A minibinder against a LuxR family regulator

The target was a LuxR family transcriptional regulator from Alphaproteobacteria. Its site combined exposed strand edges with hydrophobic patches on the neighboring helices. Nothing here was measured: every structure and outcome is a computed prediction.

Target sequence: MAEHNALPEAWIEHYTQQGLMVHDPVMRWLYAHSGACRWSAMGLPDPRGVMALAEGHGLRFGVAIACAPSSAAGQRSFASFAREDREFTEDEIAVLAAKLQRLHEATAPPTNLTRAELEALRMVRDGMLLKEIAARLGVSEGAVKQRLRNAKAKLGAKTGSQAVSVAVRYGLI

Starting binder: SKILSKILEFFLDLQEEFGPGLFFYVFLPGNERAKKKFDFIGNMFKMSDKIEETKDKKEKKKLIKEFKEYVKKNTKYFKEN

The two are predicted to dock like this:
């Protein structure tokens, strides 16, 4: 499950029916940036008036927060938080960002595997033996074993076969 | 499950600290399908930006047609089972 939506139901229905995501400056910000930014500070054009429509549904003040991936293979997490009554304070934004970061780390696929480790996992997935992998890569069998051992530890796997299975499920290989 | 428990904890913590007046939307990474959806939406923004910066009316109309076809081909990422 990749999305969690706690916006007003009437807004969700309107937003979806009218295809507003493509025109939503908050979503554009979230796809392009990391860190936190109040909606009022984003400075992005809103040609379809998405923000005015959101305000009509009680979404008057907000903050966009995006967590950068930990590695090139990692994925982003992001959120938008909204309220009707006032802007979020800097302390509140820091709290929200920290909570999102912890959730990002807890739910993200492992992103600390090196290119060398992923490379070895792909070759095991493809049915190659350790000697073949070592020869292909120009390294010792011991180096290949170390890469696979490190990958297993990072993936929480007990066997090389399990490590491949987990990596495939996460889309890492 | 442990991941669902952490997501629930996150929501409960938000409710306790900010109360019922807090609204939110959260996107989390998780799997190949989530990655494909993320890439699809990002590509939509790139195509939309190119349409907006295109001045030639004939070329702009062509790009809009391509955008609509792209969205149509990928509608499954919004309606998924």
């Amino acid at each position: 499950m990749a999305e969690h939506n706690a916006l007003p139901e009437a807004w969700i229905e309107h937003y979806t029916q009218q295809g507003l995501m493509v025109h939503d400056p908050v979503m554009r910000w979230l796809y392009a940036h990391s860190g936190a930014c109040r909606w009022s500070a984003m400075g992005l054009p809103d040609p379809r008036g998405v923000m005015a429509l959101a305000e009509g549904h009680g979404l008057r003040f907000g903050v966009a927060i995006a967590c950068a991936p930990s590695s090139a293979a990692g994925q982003r997490s992001f959120a938008s938080f909204a309220r009707e009554d006032r802007e979020f304070t800097e302390d509140e934004i820091a709290v929200l960002a920290a909570k999102l970061q912890r959730l990002h780390e807890a739910t993200a696929p492992p992103t600390n595997l090196t290119r060398a480790e992923l490379e070895a996992l792909r070759m095991v997935r493809d049915g190659m033996l350790l000697k073949e992998i070592a020869a292909r890569l120009g390294v010792s069998e011991g180096a290949v074993k170390q890469r696979l051992r490190n990958a297993k530890a990072k993936l929480g796997a007990k066997t090389g076969s399990q490590a491949v299975s987990v990596a495939v499920r996460y889309g890492l290989i | 499950s442990k991941i669902l428990s952490k997501i629930l904890e996150f929501f409960l913590d938000l409710q306790e600290e900010f109360g019922p007046g807090l609204f939110f939307y959260v996107f989390l990474p998780g799997n190949e399908r989530a990655k494909k959806k993320f890439d699809f939406i990002g590509n939509m923004f790139k195509m939309s930006d190119k349409i907006e910066e295109t001045k030639d009316k004939k070329e702009k109309k062509k790009l809009i047609k391509e955008f609509k076809e792209y969205v149509k081909k990928n509608t499954k990422y919004f309606k998924e089972n």

The starting binder, which served as the first lead, laid its strand (residues 23 to 29) between the target's N-terminal strand and the strand carrying Phe78. Its first helix covered target Phe81 and Leu103, and its second lay against target Val22 and Tyr31.

In round 1, the predicted outcome for I7M was a wash. In the binder's first helix, methionine kept isoleucine's packing on target His4 but gave up Thr107, a contact that seemed dispensable.

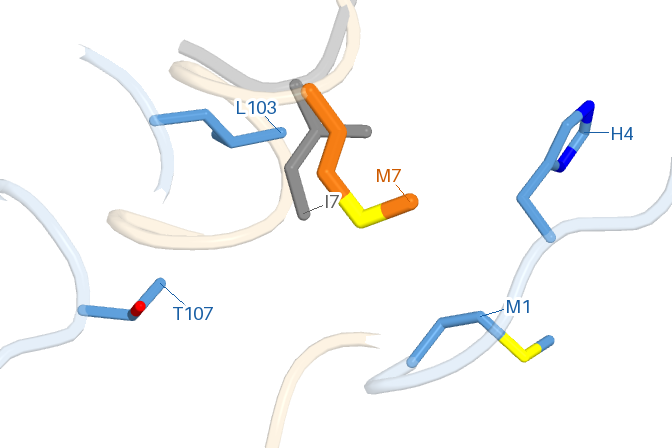
I7M near target His4 and Thr107, with the old side chain gray, the new one orange and target residues blue. Here and below, any dashes link polar atoms that lie close in one sampled model; the text follows the consensus of the predictions, so the two can differ.

Round 2 compared K6I+V26E+L28F+P29T with the current lead, and it was predicted to be far worse. No reliable pose emerged. Binder Val26 and Leu28 had packed on target Ala79 and Leu103, so burying a charge or a bulky ring there may have been costly.

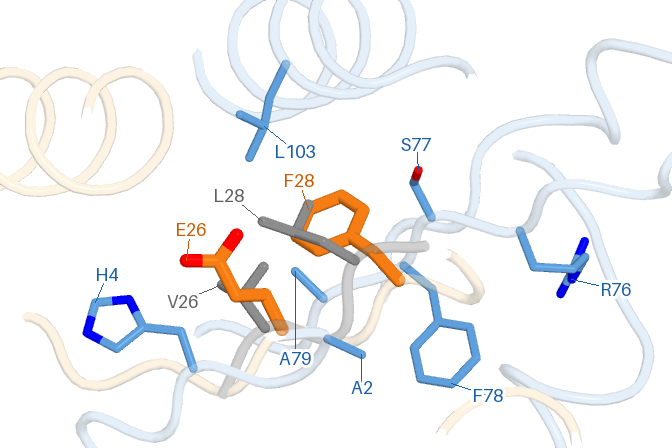
L28F and V26E near target Ala79 and Leu103.

In round 3, P29V+E32K shifted predicted binding favorably and became the current lead. At the end of the binder's strand, valine added backbone hydrogen bonds to target Ser77 and Thr107, plausibly helped by the amide hydrogen that proline lacks. In the second helix, Lys32 made a backbone bond with target Arg169, which glutamate had only grazed. Either change could have been responsible.

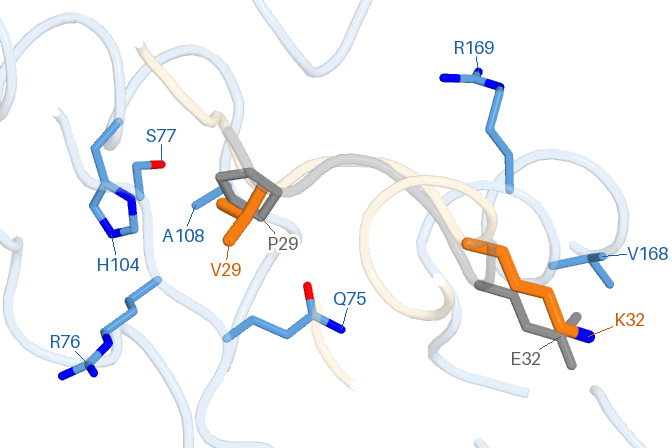
P29V and E32K near target Arg76, Ser77 and Arg169.

With S48F in round 4, modelled binding held steady. This second-helix position traded a hydrogen bond to target Arg28 for packing on Val22 and His23, apparently an even exchange.

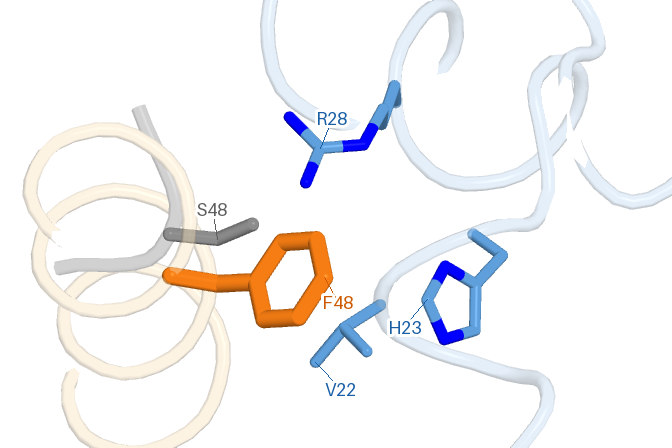
S48F near target Val22, His23 and Arg28.

Round 5's variant, F24D+F27R, had lower predicted affinity than the current lead. Both strand positions kept their backbone pairing, and the arginine added a salt bridge to target Glu3. The aspartate, however, lost packing on target Ala6 and put a charge beside Phe81. The new polar contacts probably could not repay the loss of the aromatic rings.

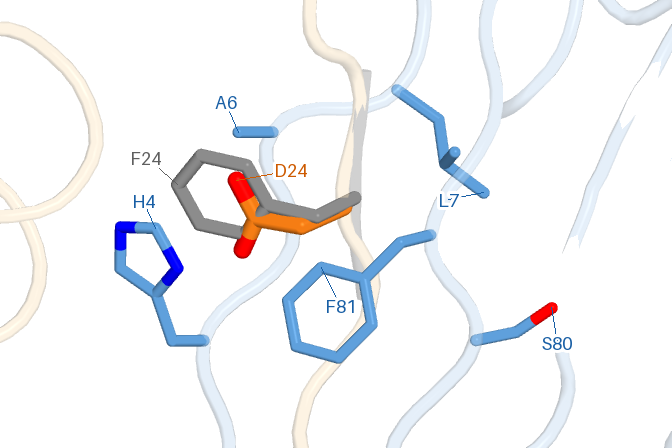
F24D near target His4, Ala6 and Phe81.

What F27Y+F38Y+F45Y+D49V produced in round 6 was weaker predicted binding. Binder Tyr27 behaved like phenylalanine, but the second helix's contacts shifted. Its Tyr38 lost target Phe78, Tyr45 left target Val22, Met27 and Tyr31, and Val49 gave up the salt bridge to target Arg28. No single cause could be separated out.

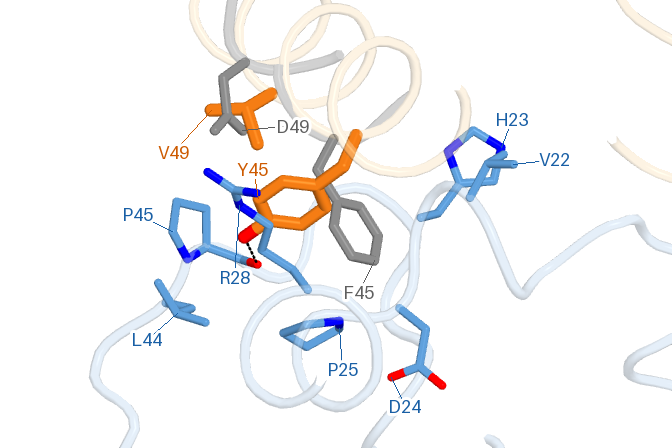
F45Y and D49V near target Arg28 and Pro45, with the old binder laid onto the new pose.

In round 7, the predicted outcome for G30K was a gain, and it was carried forward. The glycine, in the loop after the binder's strand, had hardly reached the target. Lysine packed on target Gln75, His104 and Thr107 and hydrogen-bonded to both the side chain and backbone of His104. Its long arm and terminal amine seemed well suited to this helix end.

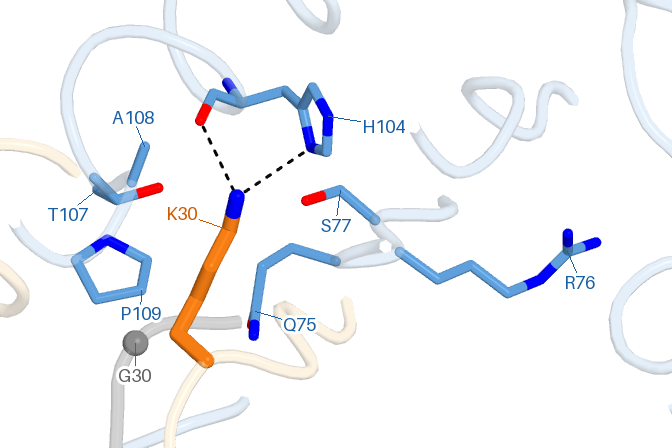
G30K near target Gln75, His104 and Thr107.

Round 8 set K2M+D13R+E17Y+F45Y against the current lead, and the two were predicted to be equivalent. In the binder's first helix, Met2 made no lasting contact, Arg13 lost the salt bridge to target Lys99, and Tyr17 packed on target Val95. This time binder Tyr45 stayed in place and bonded to the backbone of target Met21, so tyrosine itself could fit there.

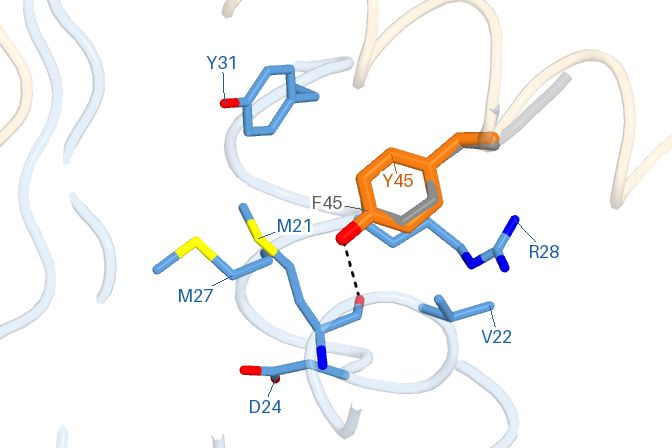
F45Y near target Met21, Val22 and Tyr31.

In round 9, L8Q+F23Y+F38Y+M44Q moved predicted binding in a favorable direction and became the current lead. Binder Gln8 stayed clear of the target, Tyr23 kept the old ring's contacts with target Leu7, Pro8, Leu59 and Ala82, and Gln44 still packed on target Val22. Binder Tyr38 added hydrogen bonds to target Arg76 and Tyr31. Those are a plausible source of the gain, though no variant isolated them.

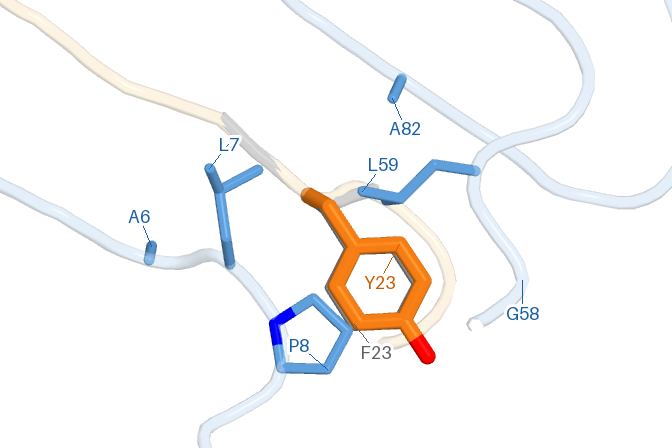
F23Y near target Leu7, Pro8 and Leu59.

With K32R in round 10, computed binding stayed level. Arginine kept the backbone bond with target Arg169 and exchanged packing on Gly171 for hydrogen bonds to the backbone of Val168 and Ile173. Either basic side chain seemed adequate.

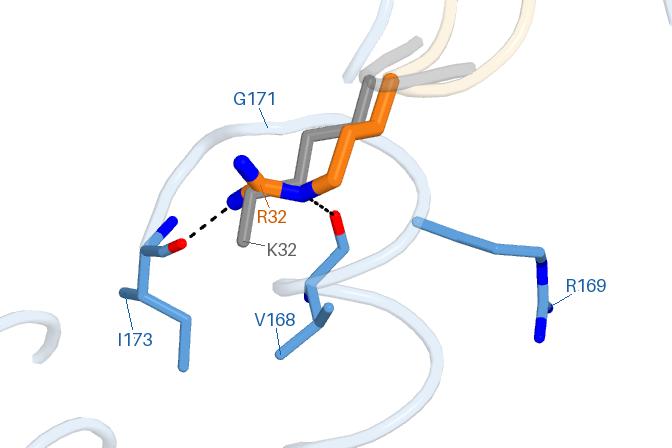
K32R near target Val168, Arg169 and Ile173.

Round 11's variant, F45W, had reduced predicted affinity. Tryptophan kept most of the second-helix phenylalanine's partners but traded target Met21 for His23. The larger ring may have fitted this patch less well.

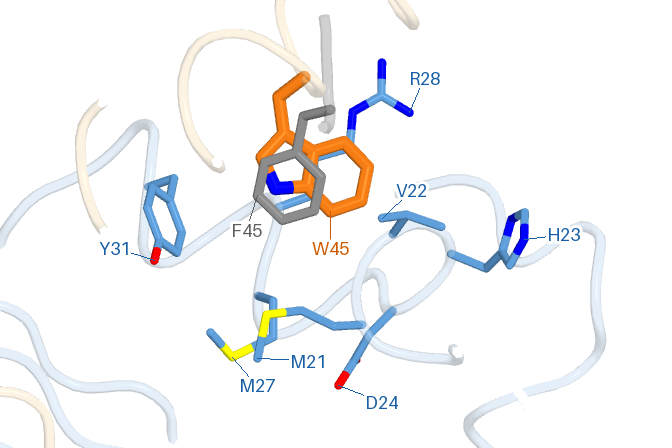
F45W near target Met21, His23 and Tyr31.

What Y23R produced in round 12 was essentially unaltered predicted binding. Arginine lost side-chain packing on target Ala82 but kept the backbone bond to it and still lay on Leu7, Pro8 and Leu59. Its aliphatic stem presumably stood in for the ring.

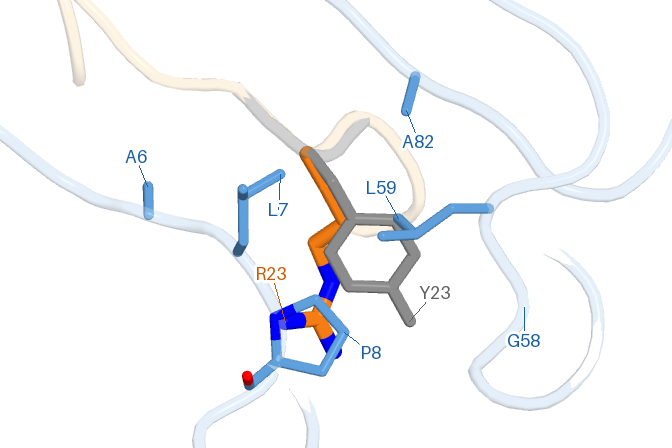
Y23R near target Leu7, Pro8 and Leu59.

In round 13, the predicted outcome for F67L was a loss. From the binder's third helix, phenylalanine had reached target Val22, whereas leucine made no stable contact. Binder Phe45 also lost target Met21, suggesting that the ring had helped brace the second helix.

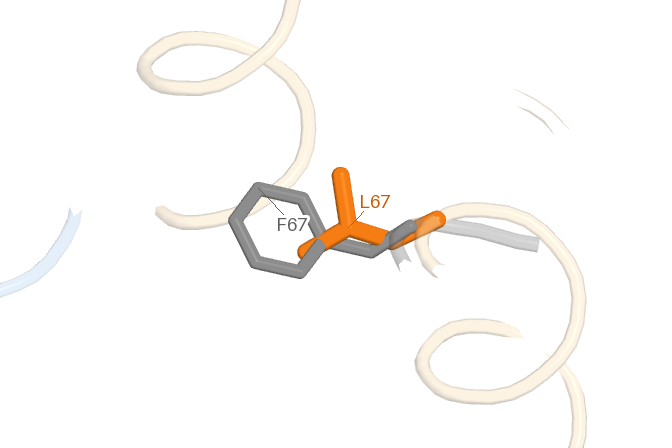
F67L, with the old binder laid onto the new pose and no target residue near enough to draw.

Round 14 compared Y23F+F24H+L28F+N31Q with the current lead, and it was predicted to be far worse. Binder Phe23 and His24 kept their partners, Phe28 added packing on target Ala2 and Gln75, and Gln31 left target Tyr170 for Pro69, Ala72 and Arg76. These contacts do not explain so large a drop. Binder Val26 did lose target Ala79, so crowding or a polar ring may have disturbed the strand.

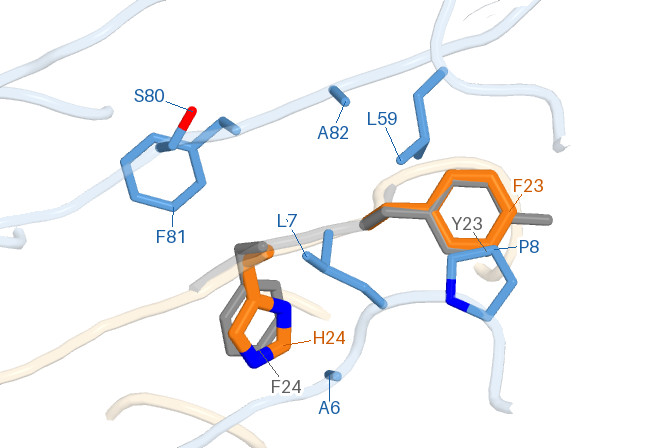
Y23F and F24H near target Ala6, Leu7 and Phe81.

In round 15, F10W+F27M+A34P+F45L shifted predicted binding very unfavorably. Binder Trp10 kept its first-helix contacts and Met27 still paired with target Phe78, but Leu45 left the target's Val22 patch for distant Ser161 and Val164. Proline 34, which had no steady hold on the target, may have distorted the binder's second helix.

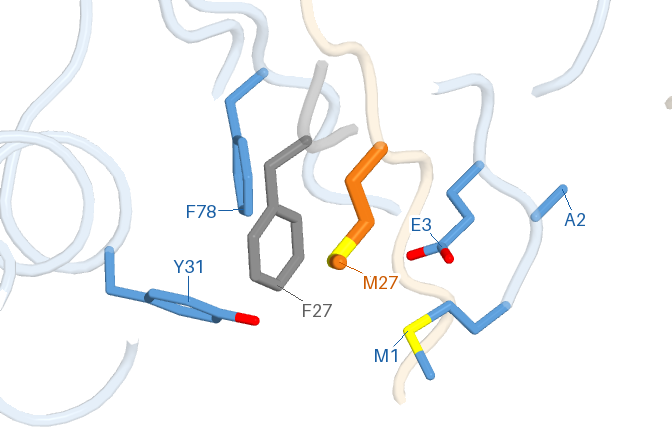
F27M near target Glu3 and Phe78.

With Y23S+F45K in round 16, modelled binding deteriorated sharply. Binder Ser23 kept its backbone bond but packed only on target Leu7, while Lys45 touched only target Arg28, a like charge. Stripping both hydrophobic patches was the likely cost.

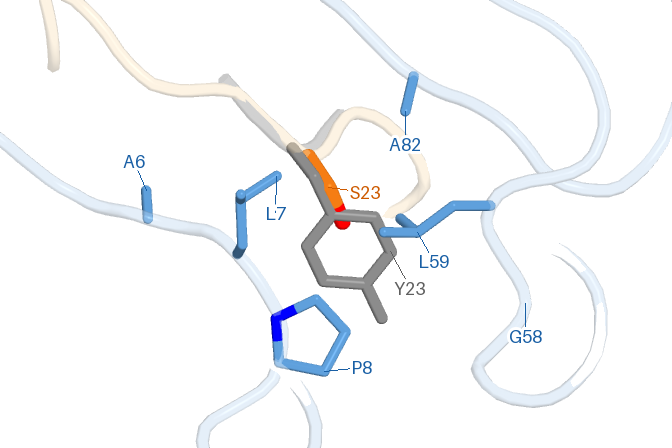
Y23S near target Leu7, Pro8 and Leu59.

Round 17's variant, F10Y+F11Q+V29I+F45Q, roughly matched the current lead in predicted affinity. Binder Tyr10 lost target Phe81, Gln11 gained a hydrogen bond to target His4, and Ile29 added packing on target Phe78. Binder Gln45 still covered target Val22, Arg28 and Tyr31, so a ring was not essential there, at least in this combination.

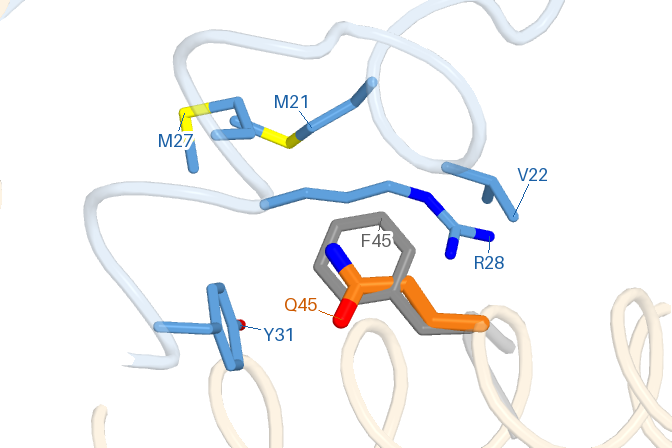
F45Q near target Val22, Arg28 and Tyr31.

The best design was the one from round 9, carrying L8Q+F23Y+P29V+G30K+E32K+F38Y+M44Q. It had a confidently modelled interface and was predicted to bind far better than the start.

Final binder: SKILSKIQEFFLDLQEEFGPGLYFYVFLVKNKRAKKKYDFIGNQFKMSDKIEETKDKKEKKKLIKEFKEYVKKNTKYFKEN

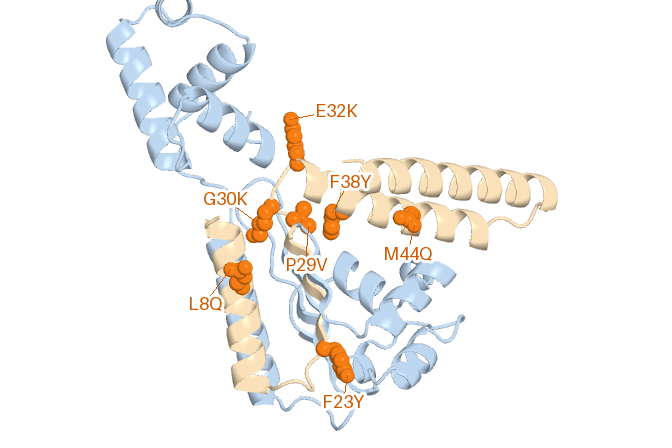
The final complex, with the target pale blue, the binder pale orange and side chains that differ from the start as orange spheres.

The predictions favor a binder strand paired along both edges, with hydrophobic side chains at 24 and 26 to 28, valine or isoleucine at 29, and a residue at 23 long enough to cover target Leu7, Pro8 and Leu59. In the binder's first helix, Phe10, Leu14 and Phe18 cover the surface around target Phe81. Beyond the strand, the predictions favor lysine at 30 to reach target His104, a basic residue at 32, and tyrosine at 38 beside target Arg76. The patch around target Val22 suits phenylalanine at binder positions 45 and 67, though tyrosine and glutamine at 45 were tolerated in some combinations.

The clearest changes to avoid are tryptophan at 45 and leucine at 67. Acidic residues at 24 or 26, phenylalanine at 28, proline at 34, serine at 23, and lysine or leucine at 45 are also suspect, although each appeared only alongside other changes.